Student: How does a binder grip a site where small hydrophobic side chains lie among many acidic ones, which are costly to pull out of water? The target is the copper chaperone PCu(A)C from Caulobacterales.

Target sequence: MRGWMALALLAVALSGCATAPTPMTWAFSADRQEGAKLALGVPDTDDVLLVAVCEPQSGEISLTIVGRPNDAAVLELHSGKIWQRYAGAGIGGGDSIVGAMDIQFHLRADDPVLAQVADTGELTLVLGARRQILPNGFASEHDFITACRARP

Starting minibinder: MSKNLEVLEVKEVDSSDYEFFLMRVRDKKTGKVRLYVGIALKSDIDEDKPLPVRYSKAVSKDSEPVTFILSYENGKPVFRPAD

Computed backbone of the complex, before any changes:
Amino acid sequence: MRGWMALALLAVALSGCATAPTPMTWAFSADRQEGAKLALGVPDTDDVLLVAVCEPQSGEISLTIVGRPNDAAVLELHSGKIWQRYAGAGIGGGDSIVGAMDIQFHLRADDPVLAQVADTGELTLVLGARRQILPNGFASEHDFITACRARP
Amino acid sequence: MSKNLEVLEVKEVDSSDYEFFLMRVRDKKTGKVRLYVGIALKSDIDEDKPLPVRYSKAVSKDSEPVTFILSYENGKPVFRPAD
Repeated sequence: MRGWMALALLAVALSGCATAPTPMTWAFSADRQEGAKLALGVPDTDDVLLVAVCEPQSGEISLTIVGRPNDAAVLELHSGKIWQRYAGAGIGGGDSIVGAMDIQFHLRADDPVLAQVADTGELTLVLGARRQILPNGFASEHDFITACRARP
Repeated sequence: MSKNLEVLEVKEVDSSDYEFFLMRVRDKKTGKVRLYVGIALKSDIDEDKPLPVRYSKAVSKDSEPVTFILSYENGKPVFRPAD
């Protein structure tokens, strides 16, 4: 009976984690020359889930979901009970050397869902059929969203 | 040092006032590929003139910037190491 339970657990784990689960880390940086950048991915690789950028104090955020199927051009962001839907478009020159689709979404820094993310670090992505609860990156998410808010 | 970096792919991230660039870059010494992010104001871009753009790794706790030179070939952005 224990061998059967071990096989069943392995099968469930492989089904739930078929893409080898690699720990993802939030990274935030900002300066006057580079703008503000927020990313979630495997450090020092090209295995990146998302990149968000803004010119500081512009009120505008460009969010790119990296390496996803193009048929997932509608994104929902959820933080607690607050959520918002965004329509996006694939980006690229039409000649993707690495064959990945990147999808861009335009956000405003004062969107209510982003206020909640900045306060709690809680963020869930819904993209096509996928729902993905992100690791809580409060300090990075907070600092990025704050940097992007429009000057009063 | 940018001389050990080879740009594999460049994508523009459209916005109203600025241009963001996503690049997949191979480090020739290690063979590792990383995602880099750069930003330029659209008003600084002249497709007929080279433009230095500072890039940093998308995910790294050490985001020391690297300068690449932006130029356009057949209407597409091309980045080459500055040194």

Tutor: We can examine that one binder edit at a time, comparing each with the best version so far, the working design. All structures and outcomes here come from computation, not experiment.

Student: Does changing serine 15 to glycine outperform the starting design?

Tutor: It does in the prediction, so Gly15 enters the working design. Neither residue keeps a steady hold on the target from this loop, so direct contacts don't explain the gain. Glycine may let the loop bend more easily. Elsewhere, binder Glu9 no longer sits near the like charge of target Asp102.

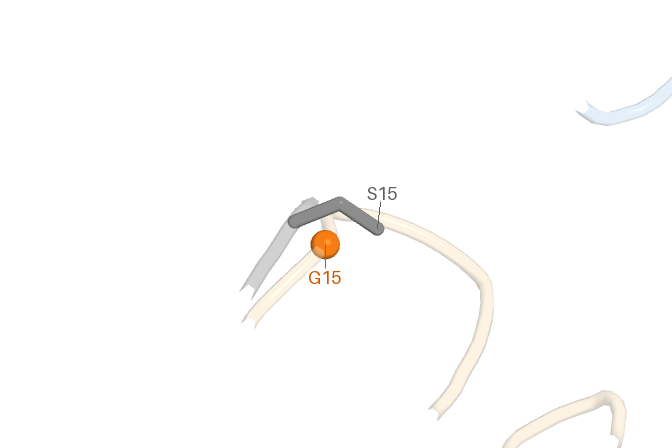
Serine 15 to glycine, with the old side chain gray and the new one orange; target residues, blue in other close-ups, are too distant to appear. In every panel, a dashed line is a polar contact in that particular model; the discussion ignores those that don't recur across predictions.

Student: Does lysine 11 to glutamine improve binding?

Tutor: No, it's predicted to be roughly neutral, and Lys11 stays. In the first strand, glutamine gives up the salt bridge to target Asp102 and lies against target Ile91, Gly92 and Gly93. That bridge seems dispensable, or the new packing offsets its loss.

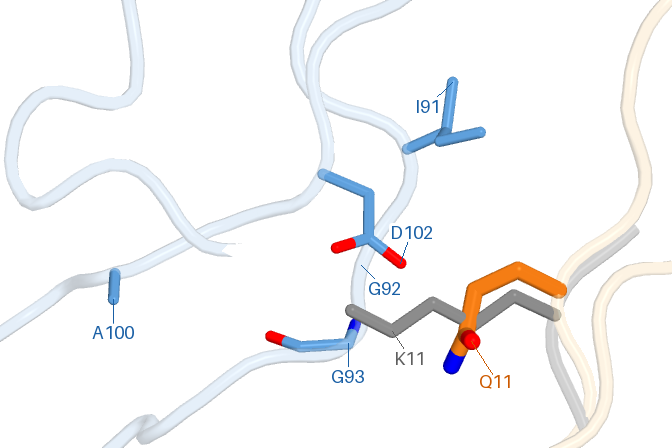
Lysine 11 to glutamine, with target Ile91, Gly92, Gly93 and Asp102.

Student: True or false: changing arginine 54 to glutamate leaves binding about equal?

Tutor: False; predicted binding is far worse. Arg54, in the fourth strand, forms a salt bridge with target Glu34. The variant cannot be placed reliably, but putting one carboxylate beside another plausibly turns attraction into repulsion.

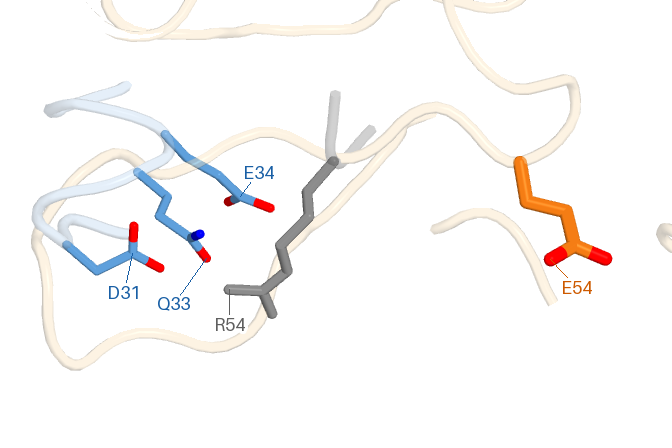
Arginine 54 to glutamate, overlaid on the earlier pose, with target Asp31, Gln33 and Glu34.

Student: In the model, does alanine 58 to tyrosine tighten or loosen the complex?

Tutor: It loosens it greatly. The methyl group of this loop alanine rests against target Val48. Tyrosine yields no trustworthy bound arrangement, perhaps because its ring cannot fit there.

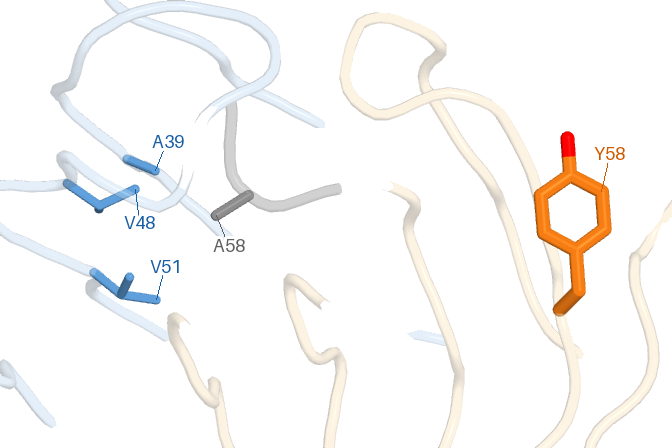
Alanine 58 to tyrosine, overlaid on the earlier pose, with target Ala39, Val48 and Val51.

Student: Does the alanine 58 to lysine variant outperform the working design?

Tutor: No, it is predicted to underperform badly, and its placement is also uncertain. Both a rigid ring and a flexible charged chain fare poorly, suggesting that space beside target Val48 is limited. Ala58 stays.

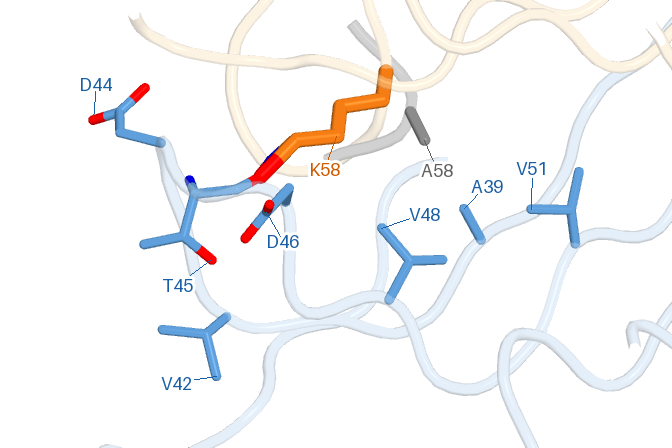
Alanine 58 to lysine, with target Asp44, Asp46, Val48 and Val51.

Student: Does isoleucine 39 to arginine improve binding?

Tutor: Yes, in the model, and Arg39 is carried forward. In the third strand, isoleucine simply leans on target Glu34. Arginine keeps that contact, hydrogen-bonds to the backbone of target Arg32 and Gln33, and forms a salt bridge with target Glu55. Its long stem and positive tip appear well suited to this oxygen-rich patch.

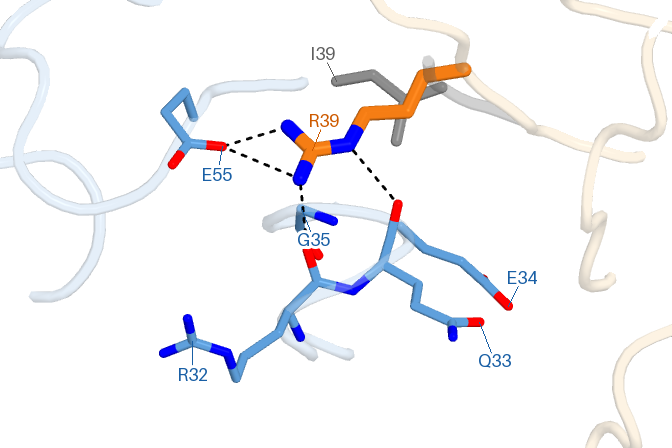
Isoleucine 39 to arginine, with target Arg32, Gln33, Glu34 and Glu55.

Student: Suppose I claim that glutamate 9 to tryptophan binds about equally. True or false?

Tutor: True, as computed, so Glu9 stays. This first-strand glutamate hydrogen-bonds to the backbone of target Ser96, whereas tryptophan only grazes target Asp95 and Asp102. The large ring apparently finds little to bury itself against.

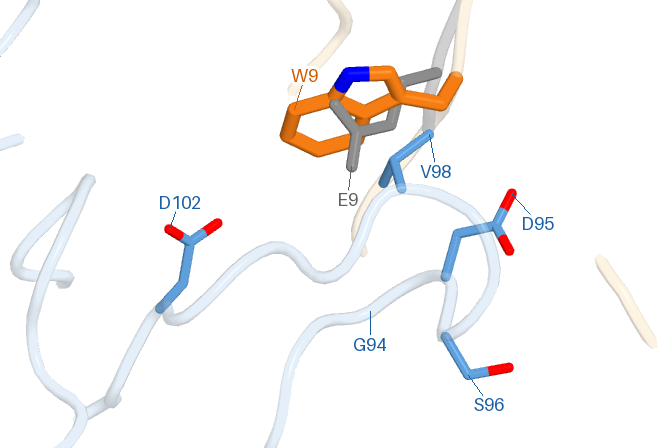
Glutamate 9 to tryptophan, with target Asp95, Ser96 and Asp102.

Student: Does arginine 54 to alanine tighten or loosen the modelled complex?

Tutor: It loosens it sharply. In the working design, Arg54 forms salt bridges with target Asp31 and Glu34 and a hydrogen bond with target Gln33. Alanine hardly reaches that surface. Since it adds no negative charge, losing arginine's interactions seems costly even without repulsion.

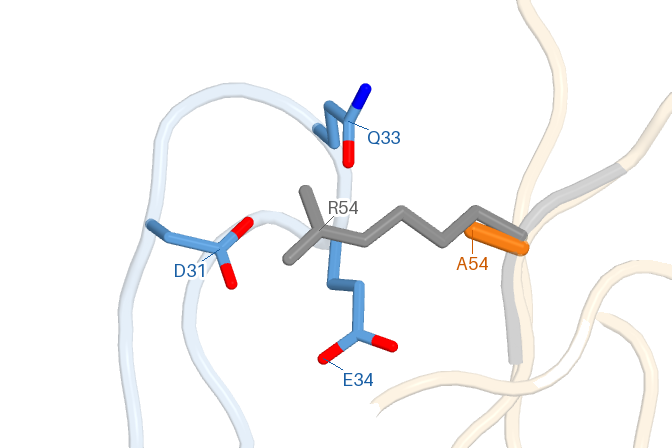
Arginine 54 to alanine, with target Asp31, Gln33 and Glu34.

Student: Would phenylalanine 20 to tryptophan outperform the working design?

Tutor: It is predicted to, and Trp20 is kept. From the second strand, phenylalanine touches target Val53, while tryptophan also covers target Glu34, Gly35 and Cys54. The broader ring probably fills this part of the interface more completely.

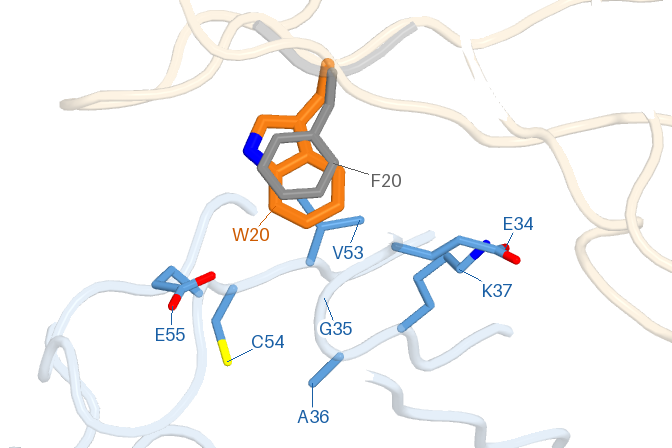
Phenylalanine 20 to tryptophan, with target Glu34, Gly35, Val53 and Cys54.

Student: Is binding improved by valine 33 to histidine?

Tutor: No, this step is roughly neutral in the model, and Val33 remains. Either residue in this third-strand position lies against target Asp46 and shares a backbone-to-backbone hydrogen bond with it. Such a bond needs no particular side chain, which may explain the tolerance.

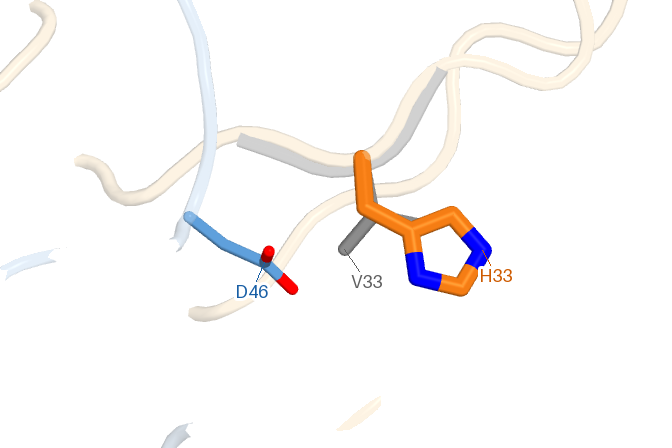
Valine 33 to histidine, with target Asp46.

Student: True or false: valine 37 to alanine makes little difference?

Tutor: False; it is expected to bind far worse. This third-strand position keeps its backbone hydrogen bond to target Lys37, but alanine loses valine's packing against that residue. Binder Arg54 also loses its hold on target Gln33 and Glu34. Valine's branched side chain may therefore both fill space and help seat the neighboring strand.

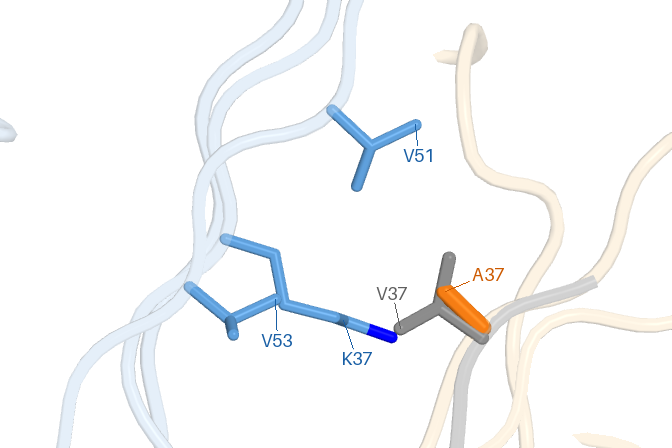
Valine 37 to alanine, with target Lys37, Val51 and Val53.

Student: Does leucine 35 to valine tighten or loosen the complex?

Tutor: Neither; modelled binding is about the same, and Leu35 stays. Also in the third strand, the shorter valine still reaches target Asp46 and Val48, so leucine's extra length seems unnecessary.

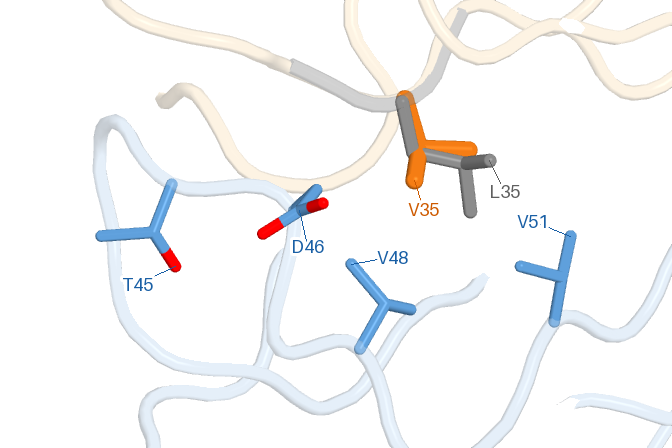
Leucine 35 to valine, with target Asp46 and Val48.

Student: Is it fair to say that leucine 35 to isoleucine outperforms the working design?

Tutor: No, the predictions put them on par, so the edit is not kept. Isoleucine meets the same target residues, Asp46 and Val48, suggesting that where the side chain branches matters little.

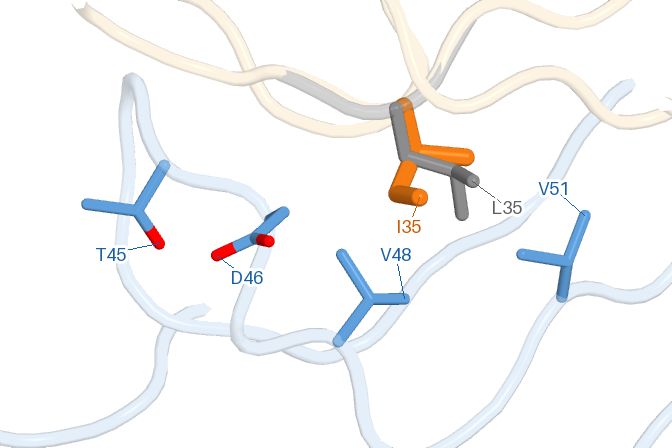
Leucine 35 to isoleucine, with target Asp46 and Val48.

Student: Does changing arginine 39 to isoleucine improve binding now that Trp20 is present?

Tutor: No, it makes predicted binding far worse, and Arg39 stays. Isoleucine still touches target Glu34, but cannot supply the salt bridge to target Glu55 or the hydrogen bonds to the backbone of target Arg32 and Gln33. Binder Asp17 also ends up near the like charge of target Glu55. The larger ring apparently cannot stand in for arginine's polar contacts.

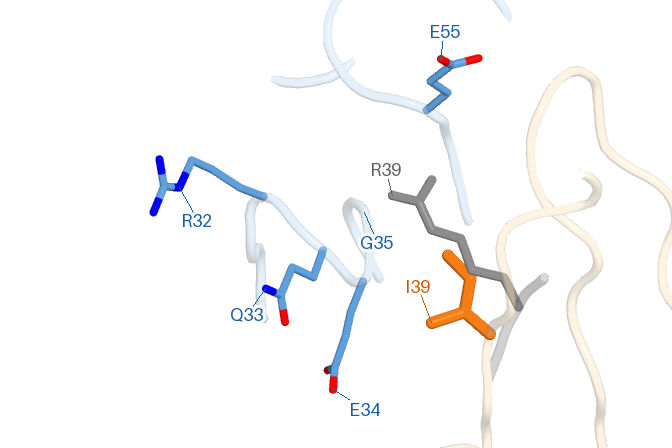
Arginine 39 to isoleucine, with target Arg32, Gln33, Glu34 and Glu55.

Student: Is it true that serine 60 to asparagine binds about equally?

Tutor: True, according to the model, so Ser60 remains. This loop serine only brushes target Ala27, while asparagine hydrogen-bonds to the backbone of target Asp44. The new bond may merely replace one with water.

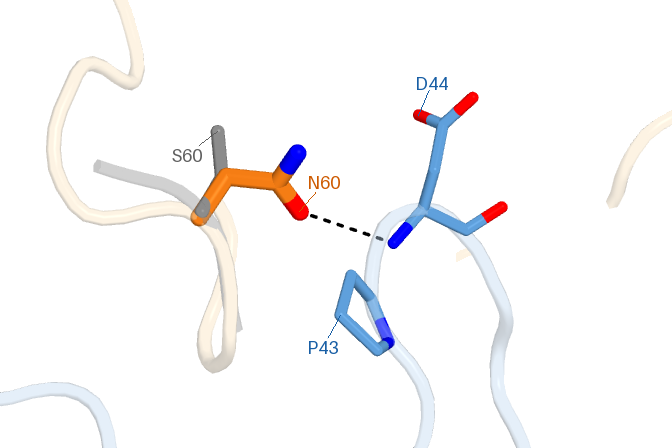
Serine 60 to asparagine, with target Pro43 and Asp44.

Student: Is the complex tighter or looser after serine 16 to lysine?

Tutor: Neither, as computed, and Ser16 stays. The loop trades a hydrogen bond to target Glu60 for packing against it. No salt bridge appears, a reminder that placing a positive charge near an acid does not guarantee one.

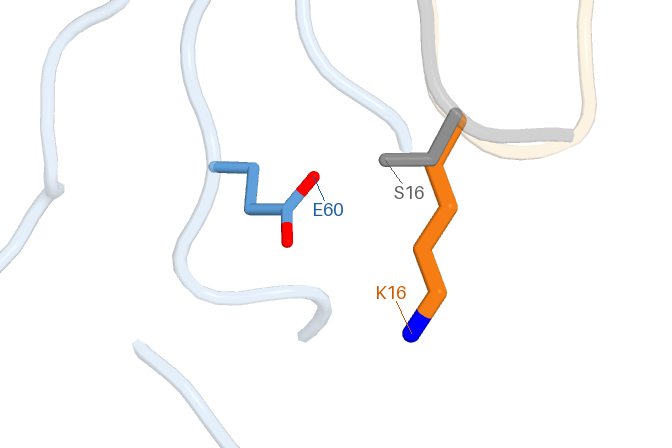
Serine 16 to lysine, with target Glu60.

Student: Does leucine 35 to phenylalanine outperform the working design?

Tutor: No, predicted performance is on par, and Leu35 is retained. Phenylalanine keeps the contacts with target Asp46 and Val48, reaches target Val51 and Val66, and adds a backbone hydrogen bond with target Thr45. However, binder Val59 loses target Val48, and binder Ser16 loses its bond to target Glu60. The gains and losses may cancel.

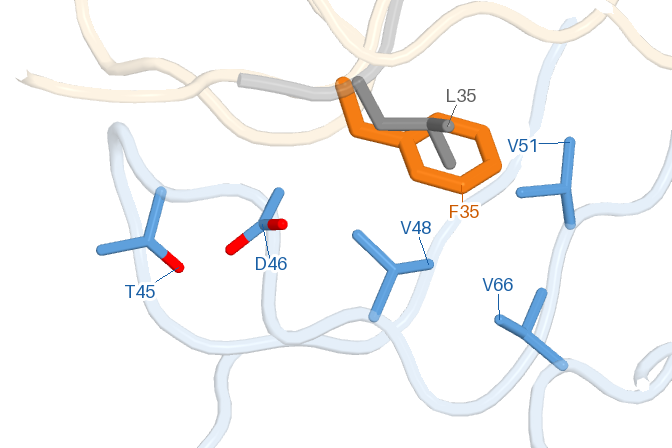
Leucine 35 to phenylalanine, with target Thr45, Asp46, Val48, Val51 and Val66.

Student: Which design comes out best overall?

Tutor: The one combining serine 15 to glycine, isoleucine 39 to arginine and phenylalanine 20 to tryptophan. It is predicted to bind far better than the start, and its interface is modelled with confidence.

Final sequence: MSKNLEVLEVKEVDGSDYEWFLMRVRDKKTGKVRLYVGRALKSDIDEDKPLPVRYSKAVSKDSEPVTFILSYENGKPVFRPAD

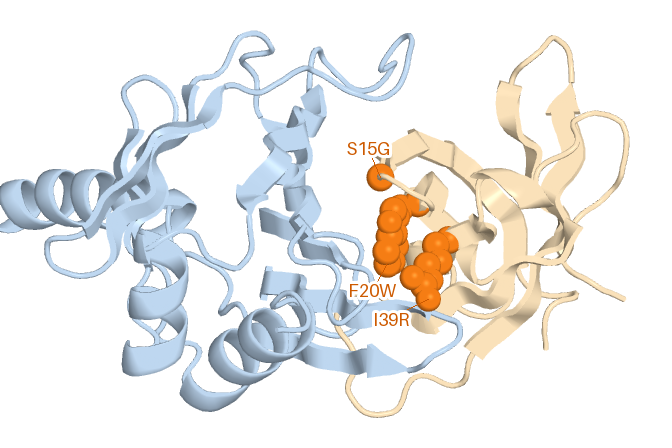
The final complex, with the target pale blue, the binder pale orange and the side chains that differ from the start as orange spheres.

Student: So what does this target want from a binder?

Tutor: The predictions favor arginines at binder positions 39 and 54, whose tips can pair with acids and donate hydrogen bonds around target Gln33, Glu34 and Glu55. Nearby, they favor close packing, with a broad aromatic ring at binder position 20 and valine at 37. They also favor a small residue at 58 and glycine at 15, the latter perhaps for loop shape.

Backbone hydrogen bonds from binder Val33 and Val59 to target Asp46 and Asp44, respectively, secure another part of the modelled interface. Binder positions 9, 11, 16, 33 and 60 tolerate the replacements tried, and 35 accepts several hydrophobic shapes, all without clear gain. The predictions argue against removing either key arginine, shrinking Val37 or putting a bulky side chain in place of Ala58.